Designing a nanobody against a SpoIIAA-like protein

The starting design is a nanobody (VHH) that sits against strands and loops of a SpoIIAA-like protein from Mariprofundus. All structures and effects on binding here are computed predictions rather than measurements.

Target sequence: MSIELEFKSNGVIIWHSGVVTGEDLILANKDVYSYKYDEGLLFQLADLSDVEDFDVSSNDMATLAAMDKQFIKGIKQFGCTVAPTDVLFGASRQWSAQAQKDGFDSHVVRSMDEAIAWFKSKGITVTLENKLDE

Starting design: QVQLQESGGGLVQAGDSLRLSCTTSGSISSFKRVGWFRQAPGEEREFGASISDVDSARYADSVKGRFTISRDNAKNTVYLQMNSLKAEDTAVYYCAAGNRARGYITSDYDYWGQGTQVTVSS

Folding the sequences together gives this model.
């Protein structure tokens, strides 16, 4: 399994590993947007640290962008991607530029610490402890 | 069955360094993540550090900059280099292995060592 979702009351941490396919991303994105967040979906934190490769077509990218656009309702949301290597960082910024839209403040960093600090600067606390073990 | 064995613990002075080793009975590359947890008396087991099968390392804030995790696939061993040790680093250190990308809580790990004591005196 290349994608694992860790839901919070106000957002989601998305753990990626191995070879990530477009279908993996699309299926995960459906779960992200169908989950009932007690405080609303305010943040999405994508960790790419364990990714070996991406197998994602342009059609998959377009589908993902359309899904994001459909489910973002003008509520301020913050997205951050952890991409430690130059290859992952560059790919993440290219994807972000294609998917950028109003109401979704997006950022790419190289470490989880940087991601947590960035969310904190936006008034969002992201914890790595699992307090709601389901 | 997979077995993990920690070594390298002991009694040291504050400011000293120690290197812990965790050796597996099987191939270490068969796990997505290997990590170190620690438990002080009367406390819950807490995350220290982990390293993935692509050498991506993560650290708890309390050890960041002082501890370094590394692995050697040929020796089926993961190392924890602990520098600038403090009294609050005193704990039993447990090696753990699992197949979760998350890898920062105990339920992410399926296999555990018996632990090695690290005691830091001032």
């Amino acid at each position: 399994m290349s994608i694992e979702l860790e839901f919070k009351s106000n957002g989601v941490i998305i753990w990626h590993s191995g070879v990530v396919t477009g279908e993996d991303l699309i299926l995960a994105n459906k779960d992200v947007y169908s989950y009932k967040y007690d405080e609303g979906l305010l943040f999405q934190l994508a960790d790419l640290s364990d990714v070996e490769d991406f197998d994602v077509s342009s059609n998959d990218m377009a589908t993902l962008a359309a899904m994001d656009k459909q489910f973002i309702k003008g509520i301020k949301q913050f997205g951050c991607t952890v991409a430690p290597t130059d290859v992952l960082f560059g790919a993440s910024r290219q994807w972000s530029a294609q998917a950028q839209k109003d109401g979704f403040d997006s950022h790419v960093v190289r470490s989880m610490d940087e991601a947590i600090a960035w969310f904190k600067s936006k008034g969002i606390t992201v914890t790595l402890e699992n307090k709601l073990d389901e | 069955q997979v077995q993990l064995q920690e070594s390298g613990g002991g009694l040291v002075q504050a400011g000293d360094s120690l290197r812990l080793s965790c050796t597996t009975s099987g191939s270490i590359s068969s796990f997505k993540r290997v990590g170190w947890f620690r438990q002080a008396p009367g406390e819950e087991r807490e995350f220290g550090a982990s390293i993935s099968d692509v050498d991506s390392a993560r650290y708890a804030d309390s050890v960041k900059g002082r501890f370094t995790i590394s692995r050697d696939n040929a020796k089926n061993t993961v190392y924890l280099q602990m520098n600038s040790l403090k009294a609050e680093d005193t704990a039993v250190y447990y090696c753990a292995a699992g197949n979760r990308a998350r890898g920062y809580i105990t339920s992410d790990y399926d296999y555990w060592g018996q632990g090695t004591q690290v005691t830091v005196s001032s």

Numbering is sequential along each chain, not an antibody scheme. The site is acidic, and the binder meets it with salt bridges: CDR1 Arg33 to target Asp50, CDR2 Arg58 to target Asp47, framework Lys64 to target Asp113, and CDR3 Arg100 and Arg102 to target Glu4 and Glu6, respectively. Binder Arg58, Arg102 and Tyr104 also gather around target Trp15. Each new design is made from the running best, which at first is the starting design.

Design 1. The Val54Asn variant is assessed, and its predicted binding is weaker than that of the running best. Val54 in CDR2 rests against target Asp50 and Glu52, while the asparagine variant finds no reliable placement. A branched, nonpolar side chain may fit this loop better than an amide.

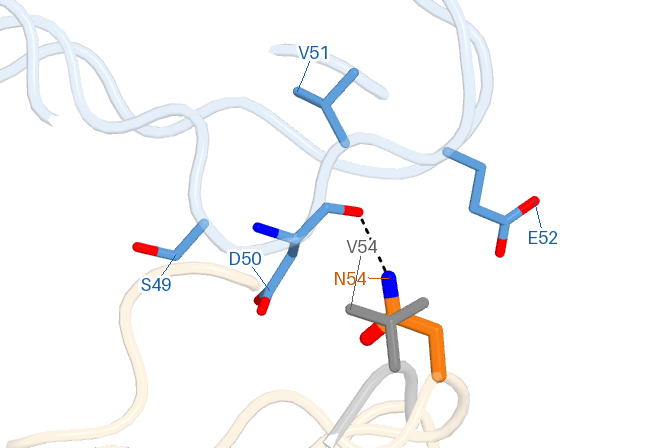
Val54Asn near target Ser49, Asp50, Val51 and Glu52, with the old side chain gray, the new one orange and target residues blue. In every panel, a dashed line is a polar contact in that particular model; the description keeps to bonds found in a majority of the models.

Design 2. The Val54Ala variant is predicted to bind the target worse. Alanine lacks the methyl branches with which valine meets target Asp50 and Glu52, and the binder's position is again uncertain. Since a polar and a smaller replacement both lose, valine's shape probably matters.

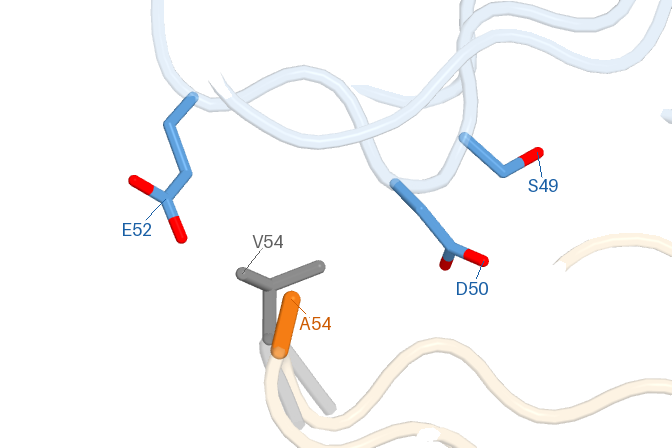
Val54Ala beside target Ser49, Asp50 and Glu52.

Design 3. Checked in silico, Ser52Ile looks like a downgrade. Ser52 in CDR2 hydrogen-bonds to target Asp50, and with isoleucine no convincing complex emerges. A plausible cause is that a purely nonpolar side chain cannot replace that bond.

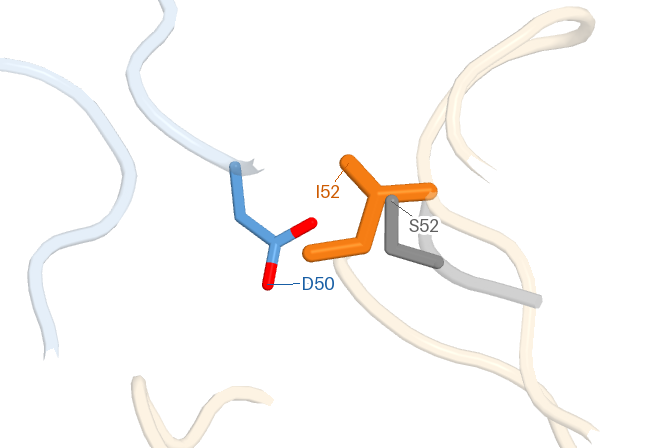
Ser52Ile next to target Asp50.

Design 4. Ile105Leu appears to leave predicted binding about unchanged. Ile105 in CDR3 lies against target Asn130, whereas leucine contacts target Glu129 and Asp133, and binder Lys32 now touches target Ser17. The rearrangement brings no evident benefit, so isoleucine stays.

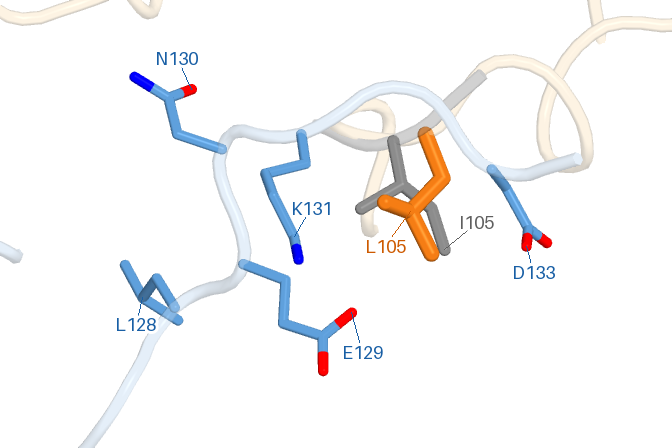
Ile105Leu with target Leu128, Glu129, Asn130, Lys131 and Asp133.

Design 5. For the Arg102Gln variant, computed binding is far weaker than that of the running best. Arg102 lies against target Trp15 and forms a salt bridge with target Glu6. The glutamine variant cannot be placed with confidence, which suggests that a shorter, neutral side chain cannot do this combined job.

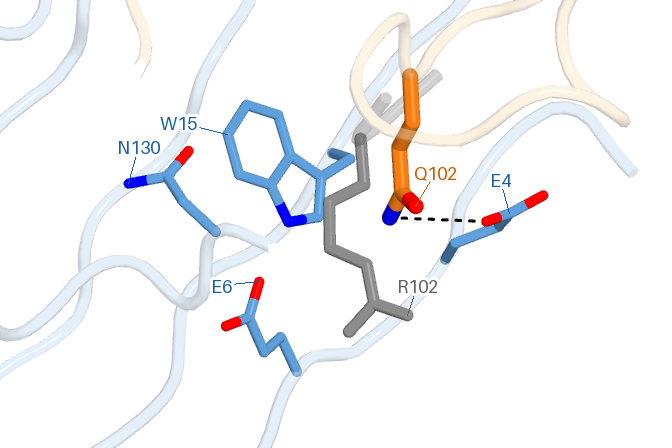
Arg102Gln among target Glu4, Glu6, Trp15 and Asn130.

Design 6. The Ala101Tyr variant is expected to bind worse. Ala101 in CDR3 makes a backbone hydrogen bond to target Glu4, and the variant has no dependable bound arrangement. With the loop so close to the target, there may be too little room for a large ring.

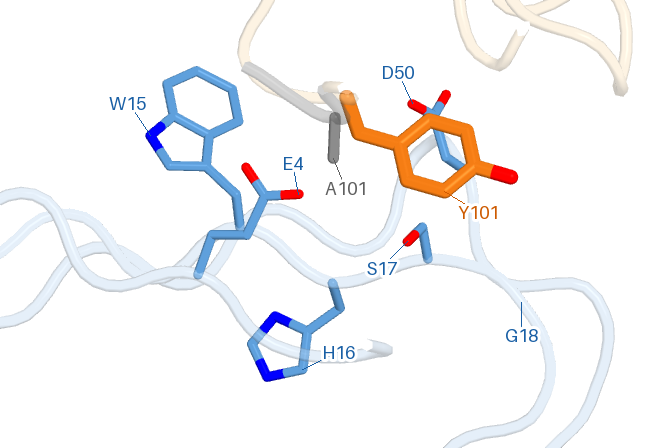
Ala101Tyr laid onto the earlier design's pose, with target Glu4, Trp15, His16, Ser17, Gly18 and Asp50.

Design 7. In the calculation, Asn99Thr looks like a step down. Asn99 in CDR3 only grazes target Glu4, yet with threonine the binding mode becomes uncertain. The contacts do not explain this result.

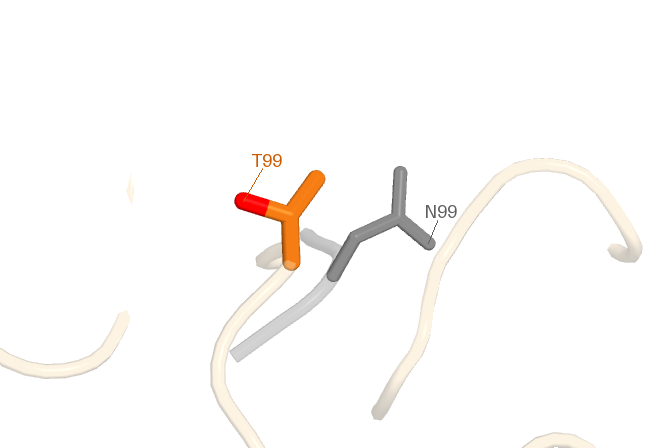
Asn99Thr, with no target residue close enough to be drawn.

Design 8. Asp53Arg appears to improve predicted binding. Asp53 in CDR2 holds a negative charge near target Glu52, and arginine forms a salt bridge there instead. Binder Lys32 also gains a salt bridge to target Glu4 and a hydrogen bond to the backbone of target Met1. Turning repulsion into attraction is the likely benefit, and this design becomes the running best.

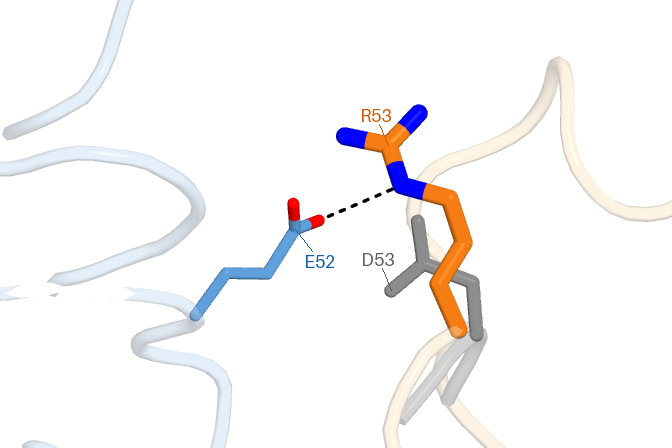
Asp53Arg beside target Glu52.

Design 9. With Ser52Tyr, modelled binding is stronger than that of the running best. Serine touches and hydrogen-bonds to target Asp50. Tyrosine spreads across target Ser17, Asp50 and Glu52, hydrogen-bonding to that glutamate and to the backbone of target Gly18. The binder shifts: its Ser56 bonds to the backbone of target Ser49, its Asp108 nears the like-charged target Glu4, and its Lys32 releases target Met1, Glu4 and Ser17. Unlike isoleucine, tyrosine adds bulk while keeping a hydroxyl, which may explain the contrast, although isoleucine is tested without binder Arg53. Tyr52 joins Arg53 in the running best.

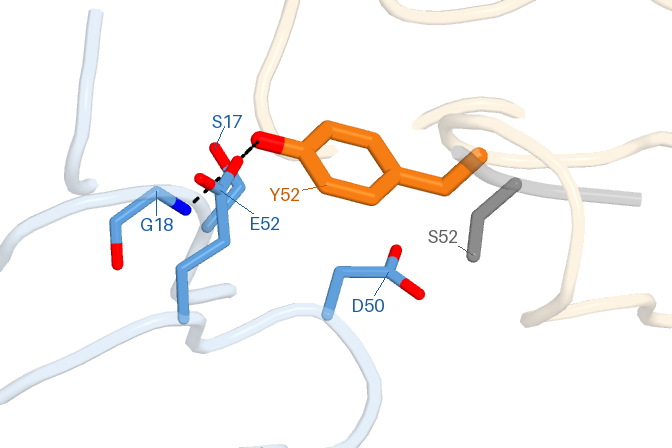
Ser52Tyr with target Ser17, Gly18, Asp50 and Glu52.

Design 10. The Ala101Pro variant is predicted to bind better. In the running best, Ala101 now sits against target Ile3, Trp15 and His16. Proline keeps these and adds target Met1, Ser2 and Glu4, while binder Arg102 gains a backbone hydrogen bond to target Glu4. The compact ring probably fills space that tyrosine may overfill, and it could also stiffen CDR3. Pro101 is carried forward.

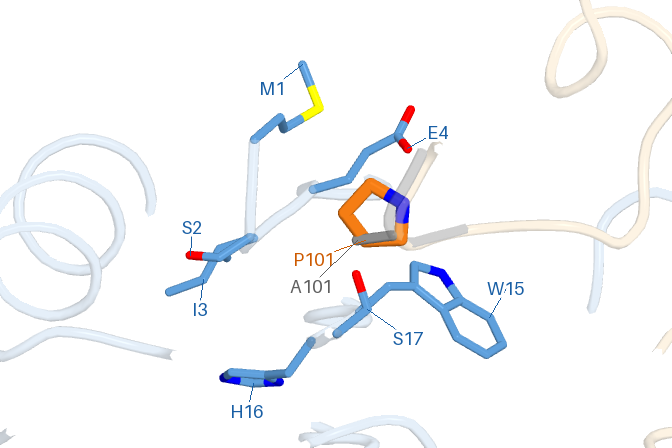
Ala101Pro among target Met1 to Glu4 and Trp15 to Ser17.

Design 11. Evaluated computationally, Arg58Asn looks like a large downgrade. Arg58 leans on target Trp15 and forms salt bridges with target Asp47 and Asp50, whereas asparagine merely brushes target Ser49 and Asp50. It seems to lack the reach and charge this acidic patch calls for.

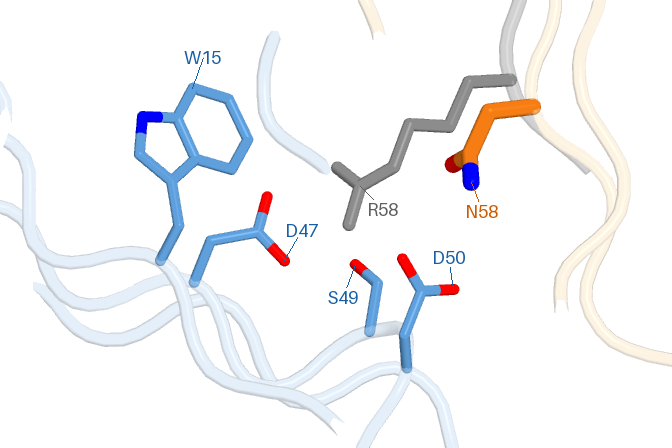
Arg58Asn with target Trp15, Asp47, Ser49 and Asp50.

Design 12. Tyr104Trp appears to impair modelled binding. Tyr104 in CDR3 nestles among target Glu6, Trp15, Leu128 and Glu129, hydrogen-bonding to Glu6 and the Glu129 backbone. Tryptophan retains target Trp15, reaches target Leu132 and makes a backbone hydrogen bond to target Asn130, but loses tyrosine's hydrogen bonds. Binder Arg58 also leaves target Trp15, and binder Arg102 loses its backbone bond to target Glu4. The larger ring may disturb its neighbours, outweighing any relief as binder Asp61 parts from target Asp113.

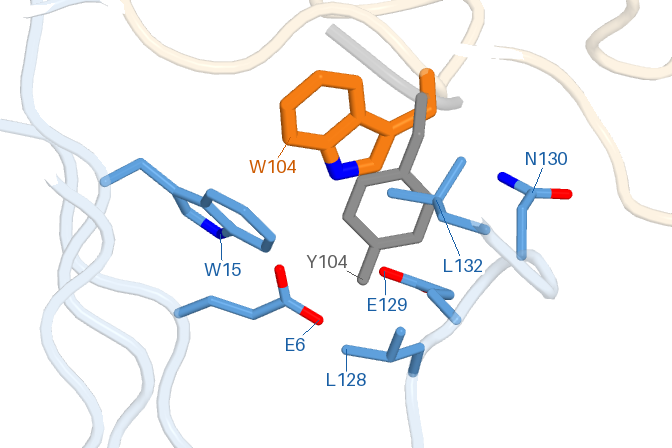
Tyr104Trp among target Glu6, Trp15, Leu128, Glu129, Asn130 and Leu132.

Design 13. The Arg102Trp variant has far weaker predicted binding than the running best. Arg102 by now forms salt bridges with target Glu4 and Glu6, besides its backbone bond and its contact with target Trp15. Tryptophan yields no trustworthy complex. Taken with the glutamine result, this suggests that neither polarity nor bulk replaces a long, positive side chain.

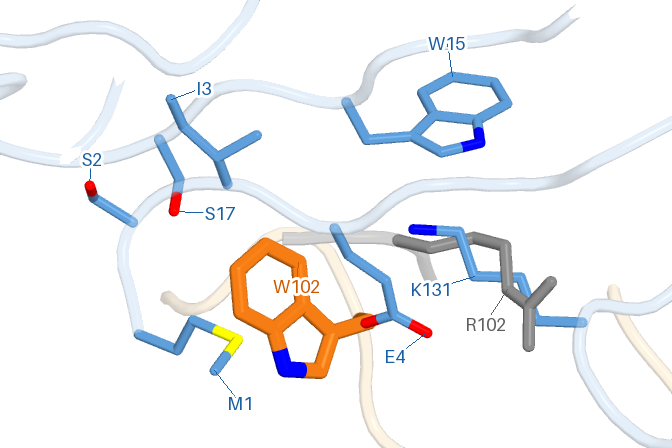
Arg102Trp with target Met1 to Glu4, Trp15, Ser17 and Lys131.

Design 14. The Ile105Leu variant, now made on the updated running best, is expected to bind about equally well. Isoleucine touches target Glu129, while leucine has no lasting target contact. That packing apparently contributes little, and isoleucine is again retained.

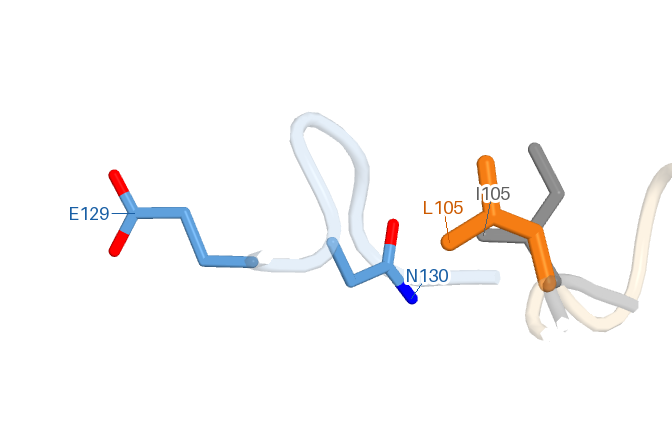
Ile105Leu near target Glu129 and Asn130.

Design 15. In silico, Tyr104Ile looks like a major step down. Of tyrosine's contacts, isoleucine keeps only target Trp15, and binder Arg102 again loses its backbone bond to target Glu4. New packing between binder Arg53 and target Glu52 does not compensate. As with tryptophan, the likely problem is losing a hydroxyl held at the end of a well-fitted ring.

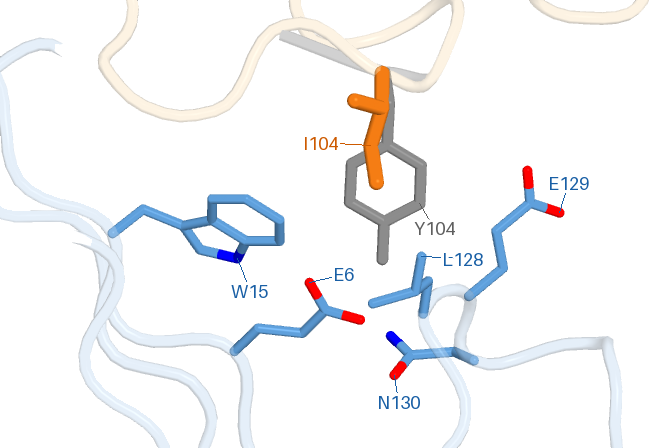
Tyr104Ile among target Glu6, Trp15, Leu128, Glu129 and Asn130.

Design 16. Arg33His appears to impair predicted binding severely. Arg33 forms a salt bridge with target Asp50, and the histidine variant has no well-defined position on the target. Histidine is shorter and mostly uncharged at neutral pH, so it probably cannot sustain that pairing.

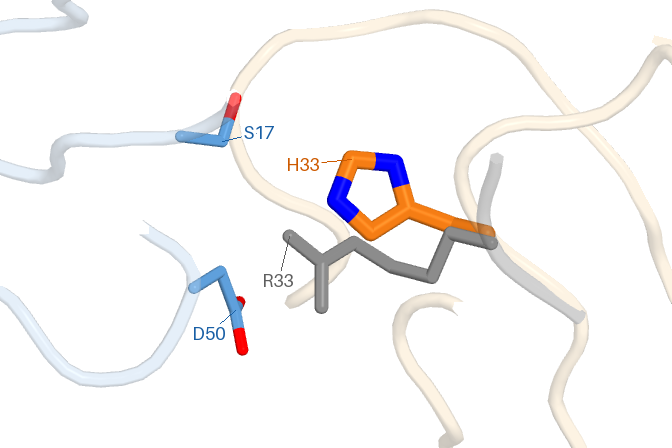
Arg33His laid onto the earlier design's pose, with target Ser17 and Asp50.

The best design overall is design 10, which carries Ser52Tyr, Asp53Arg and Ala101Pro. It is predicted to bind far better than the starting design, and its interface is modelled with confidence.

Final design: QVQLQESGGGLVQAGDSLRLSCTTSGSISSFKRVGWFRQAPGEEREFGASIYRVDSARYADSVKGRFTISRDNAKNTVYLQMNSLKAEDTAVYYCAAGNRPRGYITSDYDYWGQGTQVTVSS

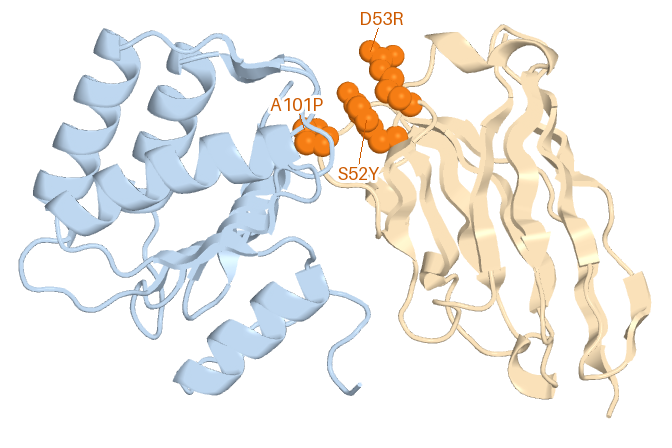
The whole final complex, with the target pale blue, the binder pale orange and the side chains that differ from the start as orange spheres.

Against this target, the predictions favor long, positive side chains facing the acidic residues. Binder Arg33 and Arg58 serve the target's Asp47 and Asp50 patch, binder Arg53 meets target Glu52, and binder Arg102 spans target Glu4 and Glu6. They also favor tyrosine at binder positions 52 and 104, where it combines packing with hydrogen bonds, along with a compact proline at 101, valine at 54 and, for unclear reasons, asparagine over threonine at 99. Binder position 105 accepts isoleucine or leucine. On the binder, the predictions argue against replacing the arginines at 33, 58 or 102 with neutral residues, leaving an acid at 53, putting a purely nonpolar side chain at 52 or a large aromatic one at 101, and trading Tyr104 for a residue without its hydroxyl.